# Designing a nanobody against a DUF7661 family protein

Our target is a DUF7661 family protein from Motilibacter: MQRLRFDVYGRLRLEVVRDGGQWRVYRLGDGVRRPDPDVVIPPEVTADRVADVLEVEFHELGEPGREVRRI

Our starting nanobody, numbered sequentially along its chain, is: QVQLVESGGGLVQAGGSLTLSCVASGRTSLIGAMGWFRQAPGKEREFVAAINLLTGSTNYADSVKGRFTISRDDAKNTVYLQMNSLKPEETAVYYCAAAYLTRLRLTEGNVAYWGQGTQVTVSS

Here is the predicted structure of the unmutated complex.
């Protein structure tokens, strides 16, 4: 099970897990994680492209000097 | 953002062939599908062909299956439409279109970026 973690523009943290040929997305906070059903990553997306999907999903939060960053 | 630039349009006789090109530039890592729509005078814009940039899968309108082929060159961020056995009713402005990585089925409602269009005229 592959797990990826992202900092999205310094505003939220996500964990993205490949499970059973699907991507599952969780919001992280206060030592817990909660599923984020509003973020859908097509199963065709490879792990190295997940950041690009998050950039599309969250681009309205983007500002100069802020980025989606794998952590 | 992403810019799309079409080329290759022109005048061709019925039964002839023509290749259209669409070059994508800018933040092309954000797009996951590219393709073509066309609009004939007095008609609504219609889907022609699309390619899924992640898988290479292609999809065609029924009216062009077997005559048109969509392909890509990832190194050049370019998508091609090979049009064979052209008919006069295929006279139209052809538009390159791209959809985000999150929406891999290219429909008019999912298009994030449009090109300016290139005229194709098929004479009798």
């Amino acid at each position: 099970m592959q797990r990826l973690r992202f900092d999205v523009y310094g505003r939220l943290r996500l964990e993205v897990v490949r499970d059973g040929g699907q991507w599952r997305v969780y919001r992280l906070g206060d030592g817990v994680r909660r599923p984020d059903p509003d973020v859908v990553i097509p199963p065709e997306v490879t792990a190295d492209r997940v950041a690009d999907v998050l950039e599309v999903e969250f681009h309205e939060l983007g500002e100069p000097g802020r980025e989606v960053r794998r952590i | 953002q992403v810019q799309l630039v079409e080329s290759g349009g022109g005048l061709v006789q019925a039964g002839g062939s023509l290749t259209l090109s669409c070059v994508a530039s800018g933040r092309t890592s954000l797009i996951g599908a590219m393709g073509w729509f066309r609009q004939a005078p007095g008609k609504e814009r219609e889907f022609v062909a699309a390619i899924n940039l992640l898988t290479g899968s292609t999809n065609y309108a029924d009216s062009v299956k077997g005559r048109f082929t969509i392909s890509r060159d990832d190194a050049k961020n370019t998508v091609y439409l090979q049009m064979n056995s052209l008919k006069p009713e295929e006279t139209a402005v052809y538009y390159c279109a791209a959809a985000y990585l999150t929406r891999l089925r290219l429909t008019e409602g999912n298009v994030a970026y449009w090109g300016q269009g290139t005229q194709v005229t098929v004479s009798s």

Every structure and outcome we discuss is a computed prediction, and none comes from an experiment.

## Round 1

We begin with arginine in place of Ser29, in the binder's CDR1 loop, and the computed result is tighter binding. Serine makes a backbone hydrogen bond to the target's Arg49. Arginine keeps it, rests against target Asp52, and forms salt bridges with Asp52 and Glu55. A long, positive side chain seems to suit this acidic stretch of helix, and we carry it forward.

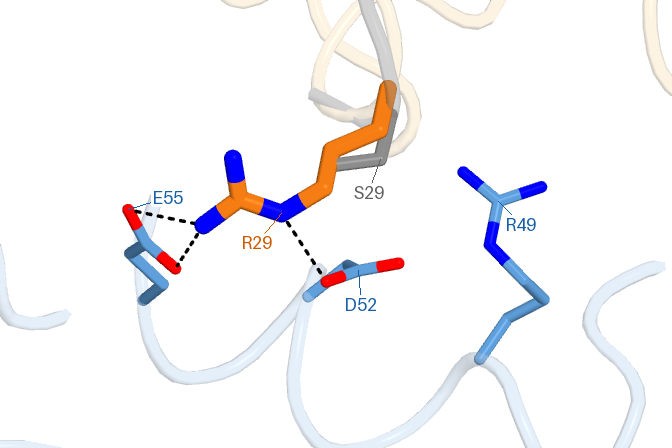
Arginine (orange) in place of Ser29 (gray), with target Arg49, Asp52 and Glu55 (blue). Throughout, dashed lines are the polar contacts of just the one model drawn; the text goes by what most predictions agree on, which may be fewer bonds.

## Round 2

Now, when it comes to CDR3, with alanine in place of Thr102, tyrosine in place of Leu104 and leucine in place of Thr107, predicted binding gets worse. Thr102 touches the target's Val53, Val56 and Glu57, while alanine reaches only Val53. That loss may outweigh the tyrosine's new hydrogen bond to target Glu44. Position 107 makes no lasting contact either way.

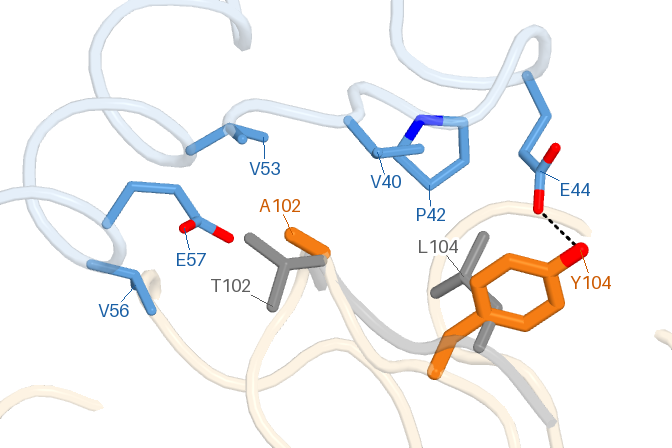
Alanine in place of Thr102 and tyrosine in place of Leu104, with target Glu44, Val53, Val56 and Glu57.

## Round 3

Arginine in place of Asn52, isoleucine in place of Leu101 and asparagine in place of Thr102 are together a predicted gain for binding. In CDR2, Arg52 turns a glancing contact with target Glu44 into a salt bridge. Ile101 adds target Arg49 to its neighbours Asp52 and Val53. Asn102 gives up target Val53 but hydrogen bonds to Glu57. Any of these could help, and all three join the best design so far.

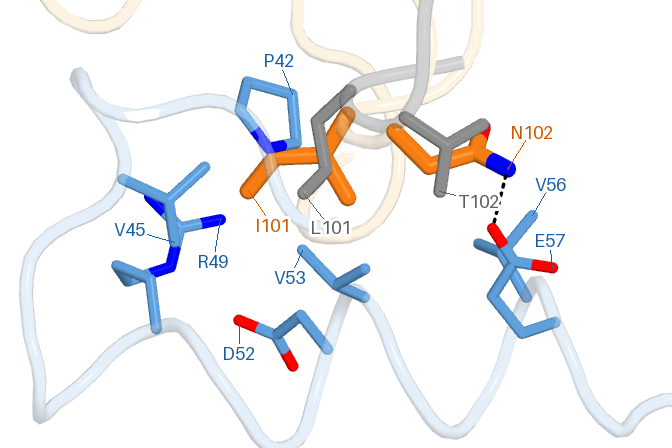
Isoleucine in place of Leu101 and asparagine in place of Thr102, with target Arg49, Val53 and Glu57.

## Round 4

The variant with isoleucine in place of Asn102 is expected to lose a great deal of affinity. Isoleucine lies against the target's Val53, Val56 and Glu57, but its side chain cannot hydrogen bond, and binder Leu104 also loses touch with target Glu44. Glu57 probably prefers a polar partner, so we keep asparagine.

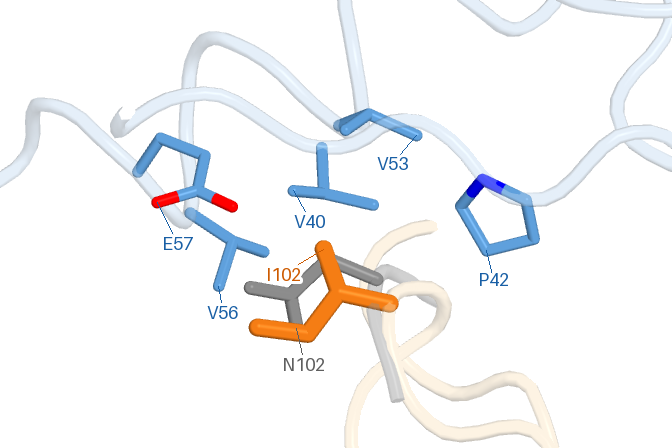
Isoleucine in place of Asn102, with target Val53, Val56 and Glu57.

## Round 5

For lysine in place of Arg29, glycine in place of Leu30 and aspartate in place of Thr55, we compute much weaker binding. Lysine, though positive, makes neither of arginine's salt bridges. Leu30 covers the target's Asp52, Glu55 and Val56, whereas glycine only grazes Val56. Binder Asp55 leaves target Glu44, perhaps through repulsion. The bridge from binder Arg27 to target Glu55 goes too.

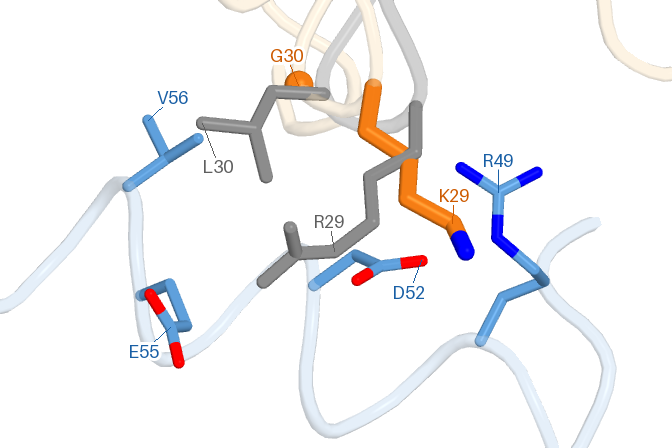
Lysine in place of Arg29 and glycine in place of Leu30, with target Asp52, Glu55 and Val56.

## Round 6

With proline in place of Arg29 and phenylalanine in place of both Tyr100 and Leu104, modelled binding gets worse. Proline retains the backbone bond to target Arg49 but forfeits both salt bridges, a likely cost. Phe100 stays on target Val56, while Phe104 trades target Glu44 for Val40 and Pro43.

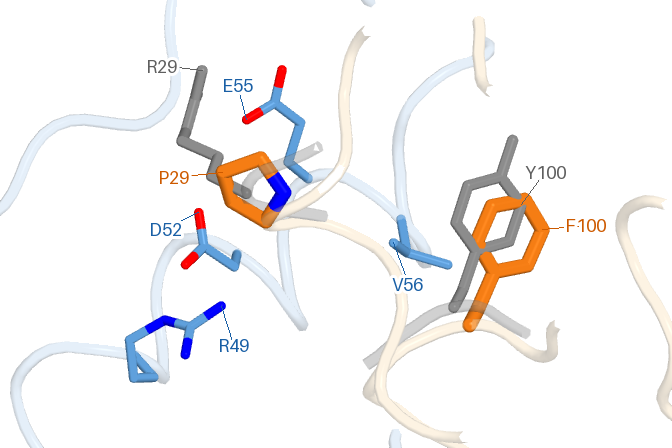
Proline in place of Arg29 and phenylalanine in place of Tyr100, with target Arg49, Asp52, Glu55 and Val56.

## Round 7

Serine in place of Thr55, leucine in place of Ile101 and glycine in place of Asn102 amount to a predicted loss for binding. Serine still meets target Glu44, so suspicion falls on CDR3. There, leucine no longer reaches target Arg49, and glycine has no side chain to offer Glu57.

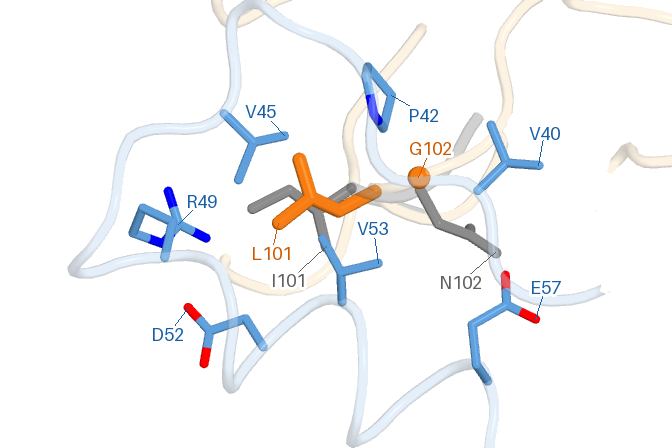
Leucine in place of Ile101 and glycine in place of Asn102, with target Arg49, Val53 and Glu57.

## Round 8

The variant with asparagine in place of Arg52, glutamine in place of Ile101 and lysine in place of Leu104 is predicted to lose affinity sharply. No reliable bound arrangement emerges, so we have no new contacts to read. We can only note that it removes the salt bridge partner of target Glu44 and makes two hydrophobic contact residues polar.

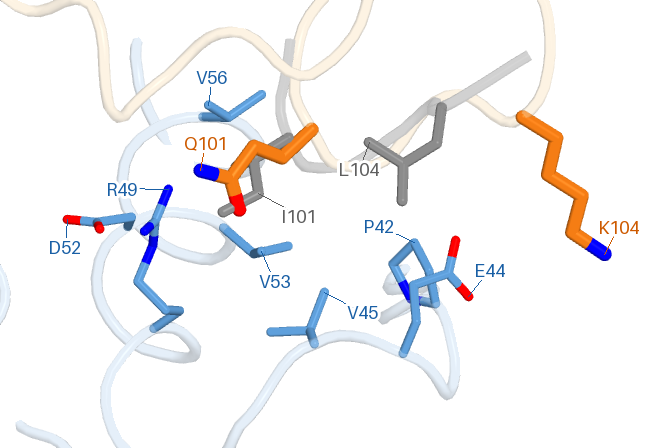
Glutamine in place of Ile101 and lysine in place of Leu104, with target Pro42, Glu44, Asp52 and Val53.

## Round 9

For glutamine in place of Tyr100, valine in place of Ile101 and aspartate in place of Leu104, the computed binding is weaker. Glutamine still touches target Val56, but the shorter valine misses Arg49. Aspartate hardly meets the target's Pro42 and Glu44, where leucine sits snugly, and its negative charge may be unwelcome there.

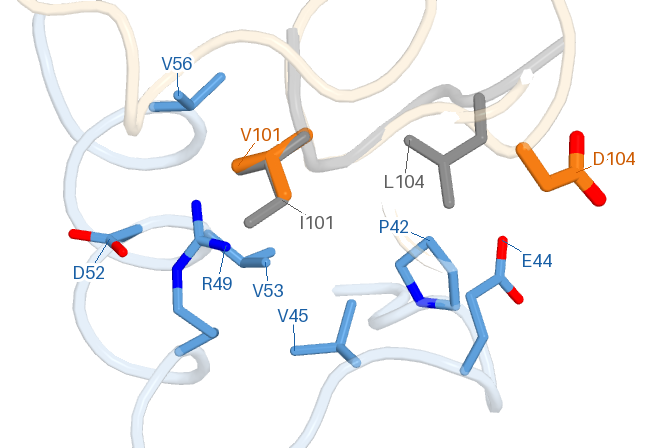
Valine in place of Ile101 and aspartate in place of Leu104, with target Pro42, Glu44 and Arg49.

## Round 10

When it comes to asparagine in place of Arg52, proline in place of Ile101 and threonine in place of Asn102, predicted binding gets far worse. The complex is too uncertain for contacts to explain why. Plausibly it misses the partners of target Glu44 and Glu57, and proline may also distort CDR3.

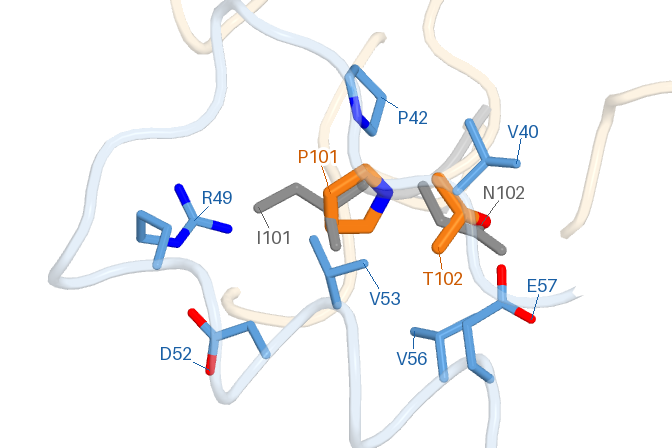
Proline in place of Ile101 and threonine in place of Asn102, with target Arg49, Val53 and Glu57.

## Round 11

Valine in place of Leu104 is roughly binding-neutral in the prediction. Valine holds on to target Pro42 and lets go of Glu44, while binder Asn102 slips off target Val56. Those two lost contacts therefore look dispensable. With nothing gained, the best design so far keeps leucine.

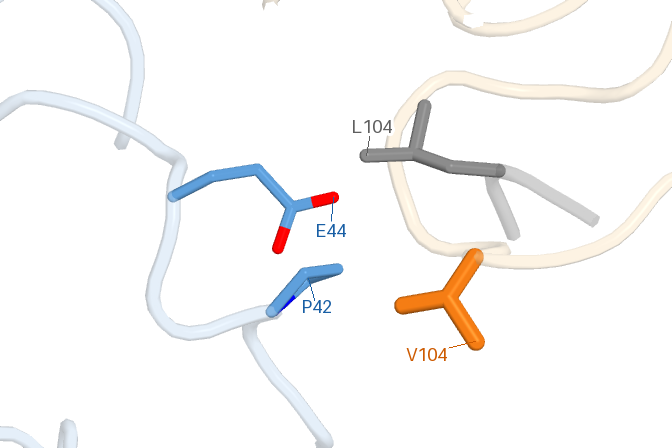
Valine in place of Leu104, with target Pro42 and Glu44.

## Round 12

The variant with histidine in place of Arg29, alanine in place of Leu30 and leucine in place of Asn102 is expected to lose much of its affinity. It cannot be placed on the target with confidence, so the cause stays open. All three substitutions do remove side chains that engage the target's acidic helix.

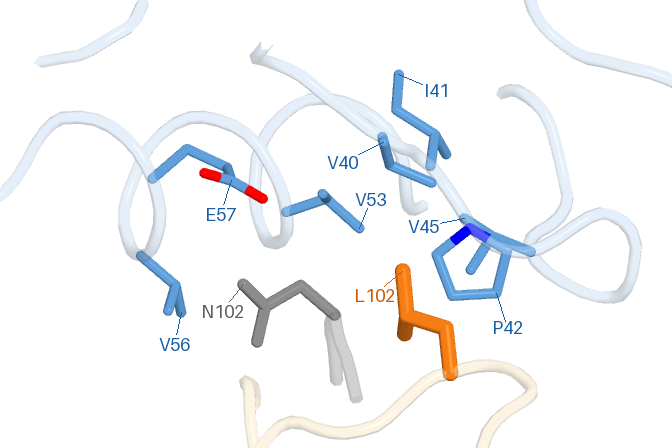
Leucine in place of Asn102, laid onto the earlier design's pose, with target Val53, Val56 and Glu57.

## Round 13

For serine in place of Arg29, isoleucine in place of Leu30 and glycine in place of Asn102, we compute far weaker binding. Position 29 loses its salt bridges, Ile30 retains only target Val56, and the hydrogen bond to target Glu57 disappears. The nanobody also shifts on the target, perhaps because two loops loosen at once.

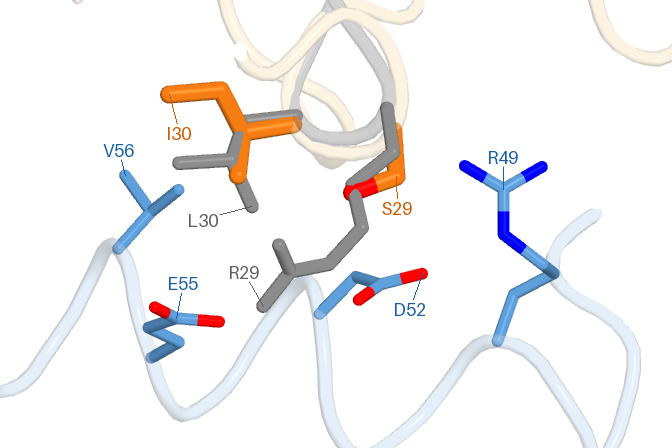
Serine in place of Arg29 and isoleucine in place of Leu30, with target Asp52, Glu55 and Val56.

## Round 14

Now, with leucine in place of Arg29, arginine in place of Leu54 and serine in place of Tyr100, modelled binding gets much worse. We have no trustworthy complex to inspect. Leu54 normally lies against the target's Glu44, Val45 and Arg49, so an arginine there might meet a like charge, on top of the salt bridges lost at 29.

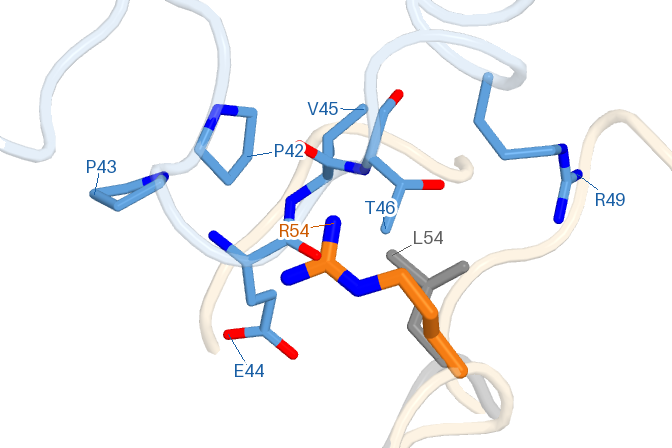
Arginine in place of Leu54, laid onto the earlier design's pose, with target Glu44, Val45 and Arg49.

## Round 15

Tyrosine in place of Arg29, phenylalanine in place of Leu30 and methionine in place of Leu104 are a predicted loss for binding. Phe30 and Met104 preserve the leucines' contacts, and Tyr29 hydrogen bonds to the target's Arg49 and Asp52. But the salt bridges from binder positions 27 and 29 vanish, and Ile101 leaves target Asp52. Neutral hydrogen bonds seem a poor exchange for charge pairs here.

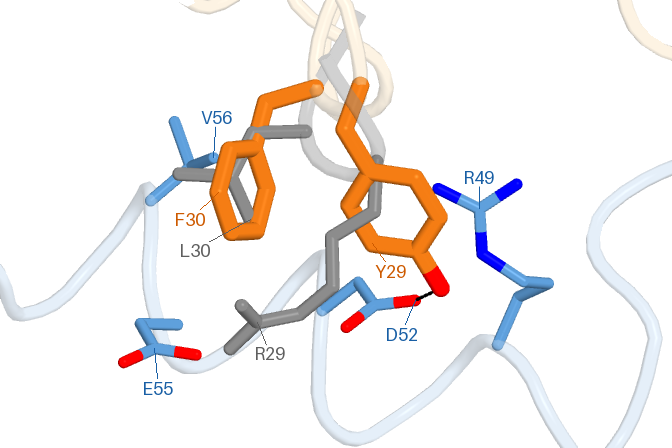
Tyrosine in place of Arg29 and phenylalanine in place of Leu30, with target Arg49, Asp52 and Glu55.

## Round 16

The variant with aspartate in place of Arg52, serine in place of Thr55 and tryptophan in place of Tyr100 is predicted to lose affinity. Target Glu44 now faces a negative charge instead of a salt bridge partner, the likeliest culprit, and loses its contact with binder position 55. Tryptophan rests on target Val56 just as tyrosine does.

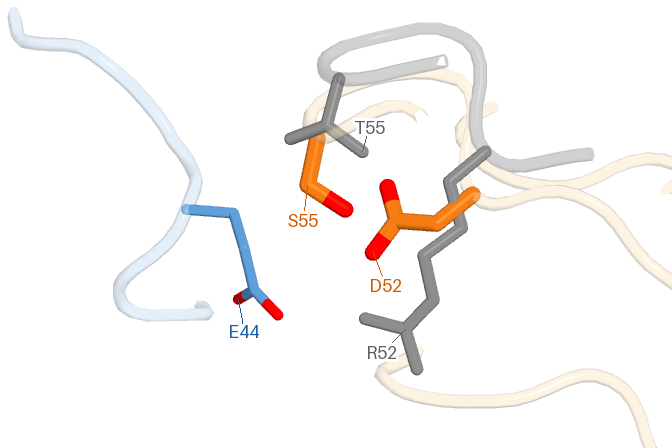
Aspartate in place of Arg52 and serine in place of Thr55, with target Glu44.

## Round 17

For phenylalanine in place of Arg29, alone, computed binding is far weaker. The ring touches target Asp52 and the backbone bond survives, but both salt bridges go, and binder Leu30 comes away from target Asp52, Glu55 and Val56. So Arg29 may both pair charges and help seat its neighbour.

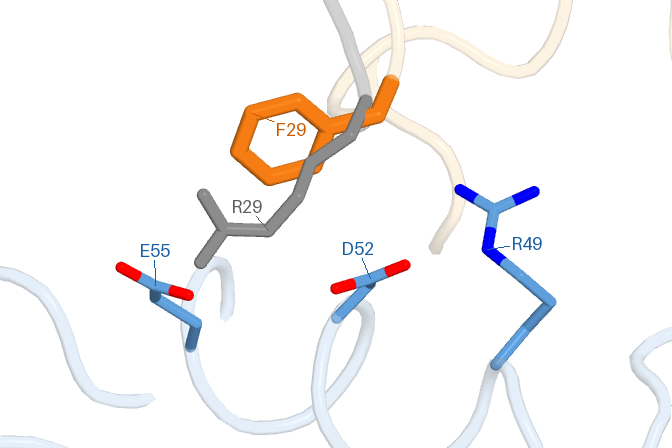
Phenylalanine in place of Arg29, with target Arg49, Asp52 and Glu55.

## Round 18

When it comes to lysine in place of Arg27, leucine in place of Tyr100 and proline in place of Leu104, predicted binding gets better. Lysine keeps the bridge to target Glu55, leucine stays on Val56, and proline keeps Pro42 while dropping Glu44. The contacts don't explain the gain, though proline might stiffen CDR3 helpfully. We carry all three forward.

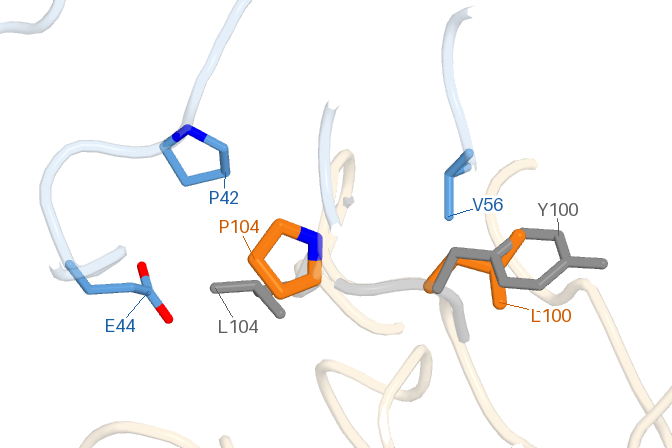
Proline in place of Leu104 and leucine in place of Tyr100, with target Pro42, Glu44 and Val56.

## Round 19

Glycine in place of Asn102 is a predicted loss for binding against the best design so far. Asparagine contacts the target's Val56 and Glu57 and hydrogen bonds to the latter, while glycine merely brushes Val40, Pro42 and Val53. This single substitution again suggests that the amide matters, and asparagine stays.

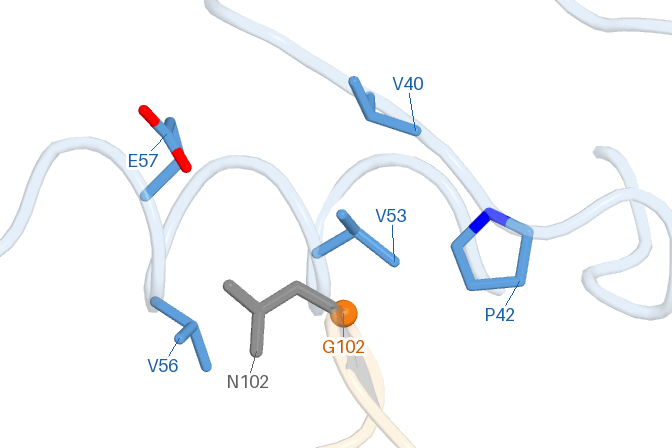
Glycine in place of Asn102, with target Val40, Pro42, Val53, Val56 and Glu57.

## What this target wants

Our best design overall combines rounds 1, 3 and 18, and is predicted to bind far better than the start: QVQLVESGGGLVQAGGSLTLSCVASGKTRLIGAMGWFRQAPGKEREFVAAIRLLTGSTNYADSVKGRFTISRDDAKNTVYLQMNSLKPEETAVYYCAAALINRPRLTEGNVAYWGQGTQVTVSS

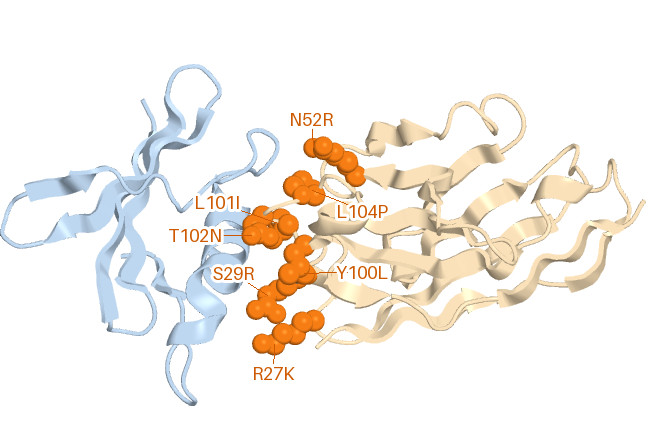
The final complex, target pale blue and binder pale orange, with side chains that differ from the start as orange spheres.

The predictions favor positive side chains facing the target's acids. On the binder, that means Arg29 for Asp52 and Glu55, lysine or arginine at 27 for Glu55, and Arg52 for Glu44. They also favor Asn102 as a hydrogen bond donor to target Glu57. Single substitutions support 29 and 102, while the case for the others rests on contacts and combined changes.

Around these, the favored binder sets Leu30 and Ile101 against the helix, and Leu54 and Thr55 against the loop bearing target Glu44. Binder positions 100 and 104 look more forgiving: many side chains reach target Val56 and Pro42 respectively, with leucine and proline in the best design.

What the predictions disfavor is replacing Arg29, even with lysine in the combination tried, or putting glycine or a hydrophobic residue at 102. More tentatively, they warn against shrinking 30 or 101, and against bringing an acid near target Glu44.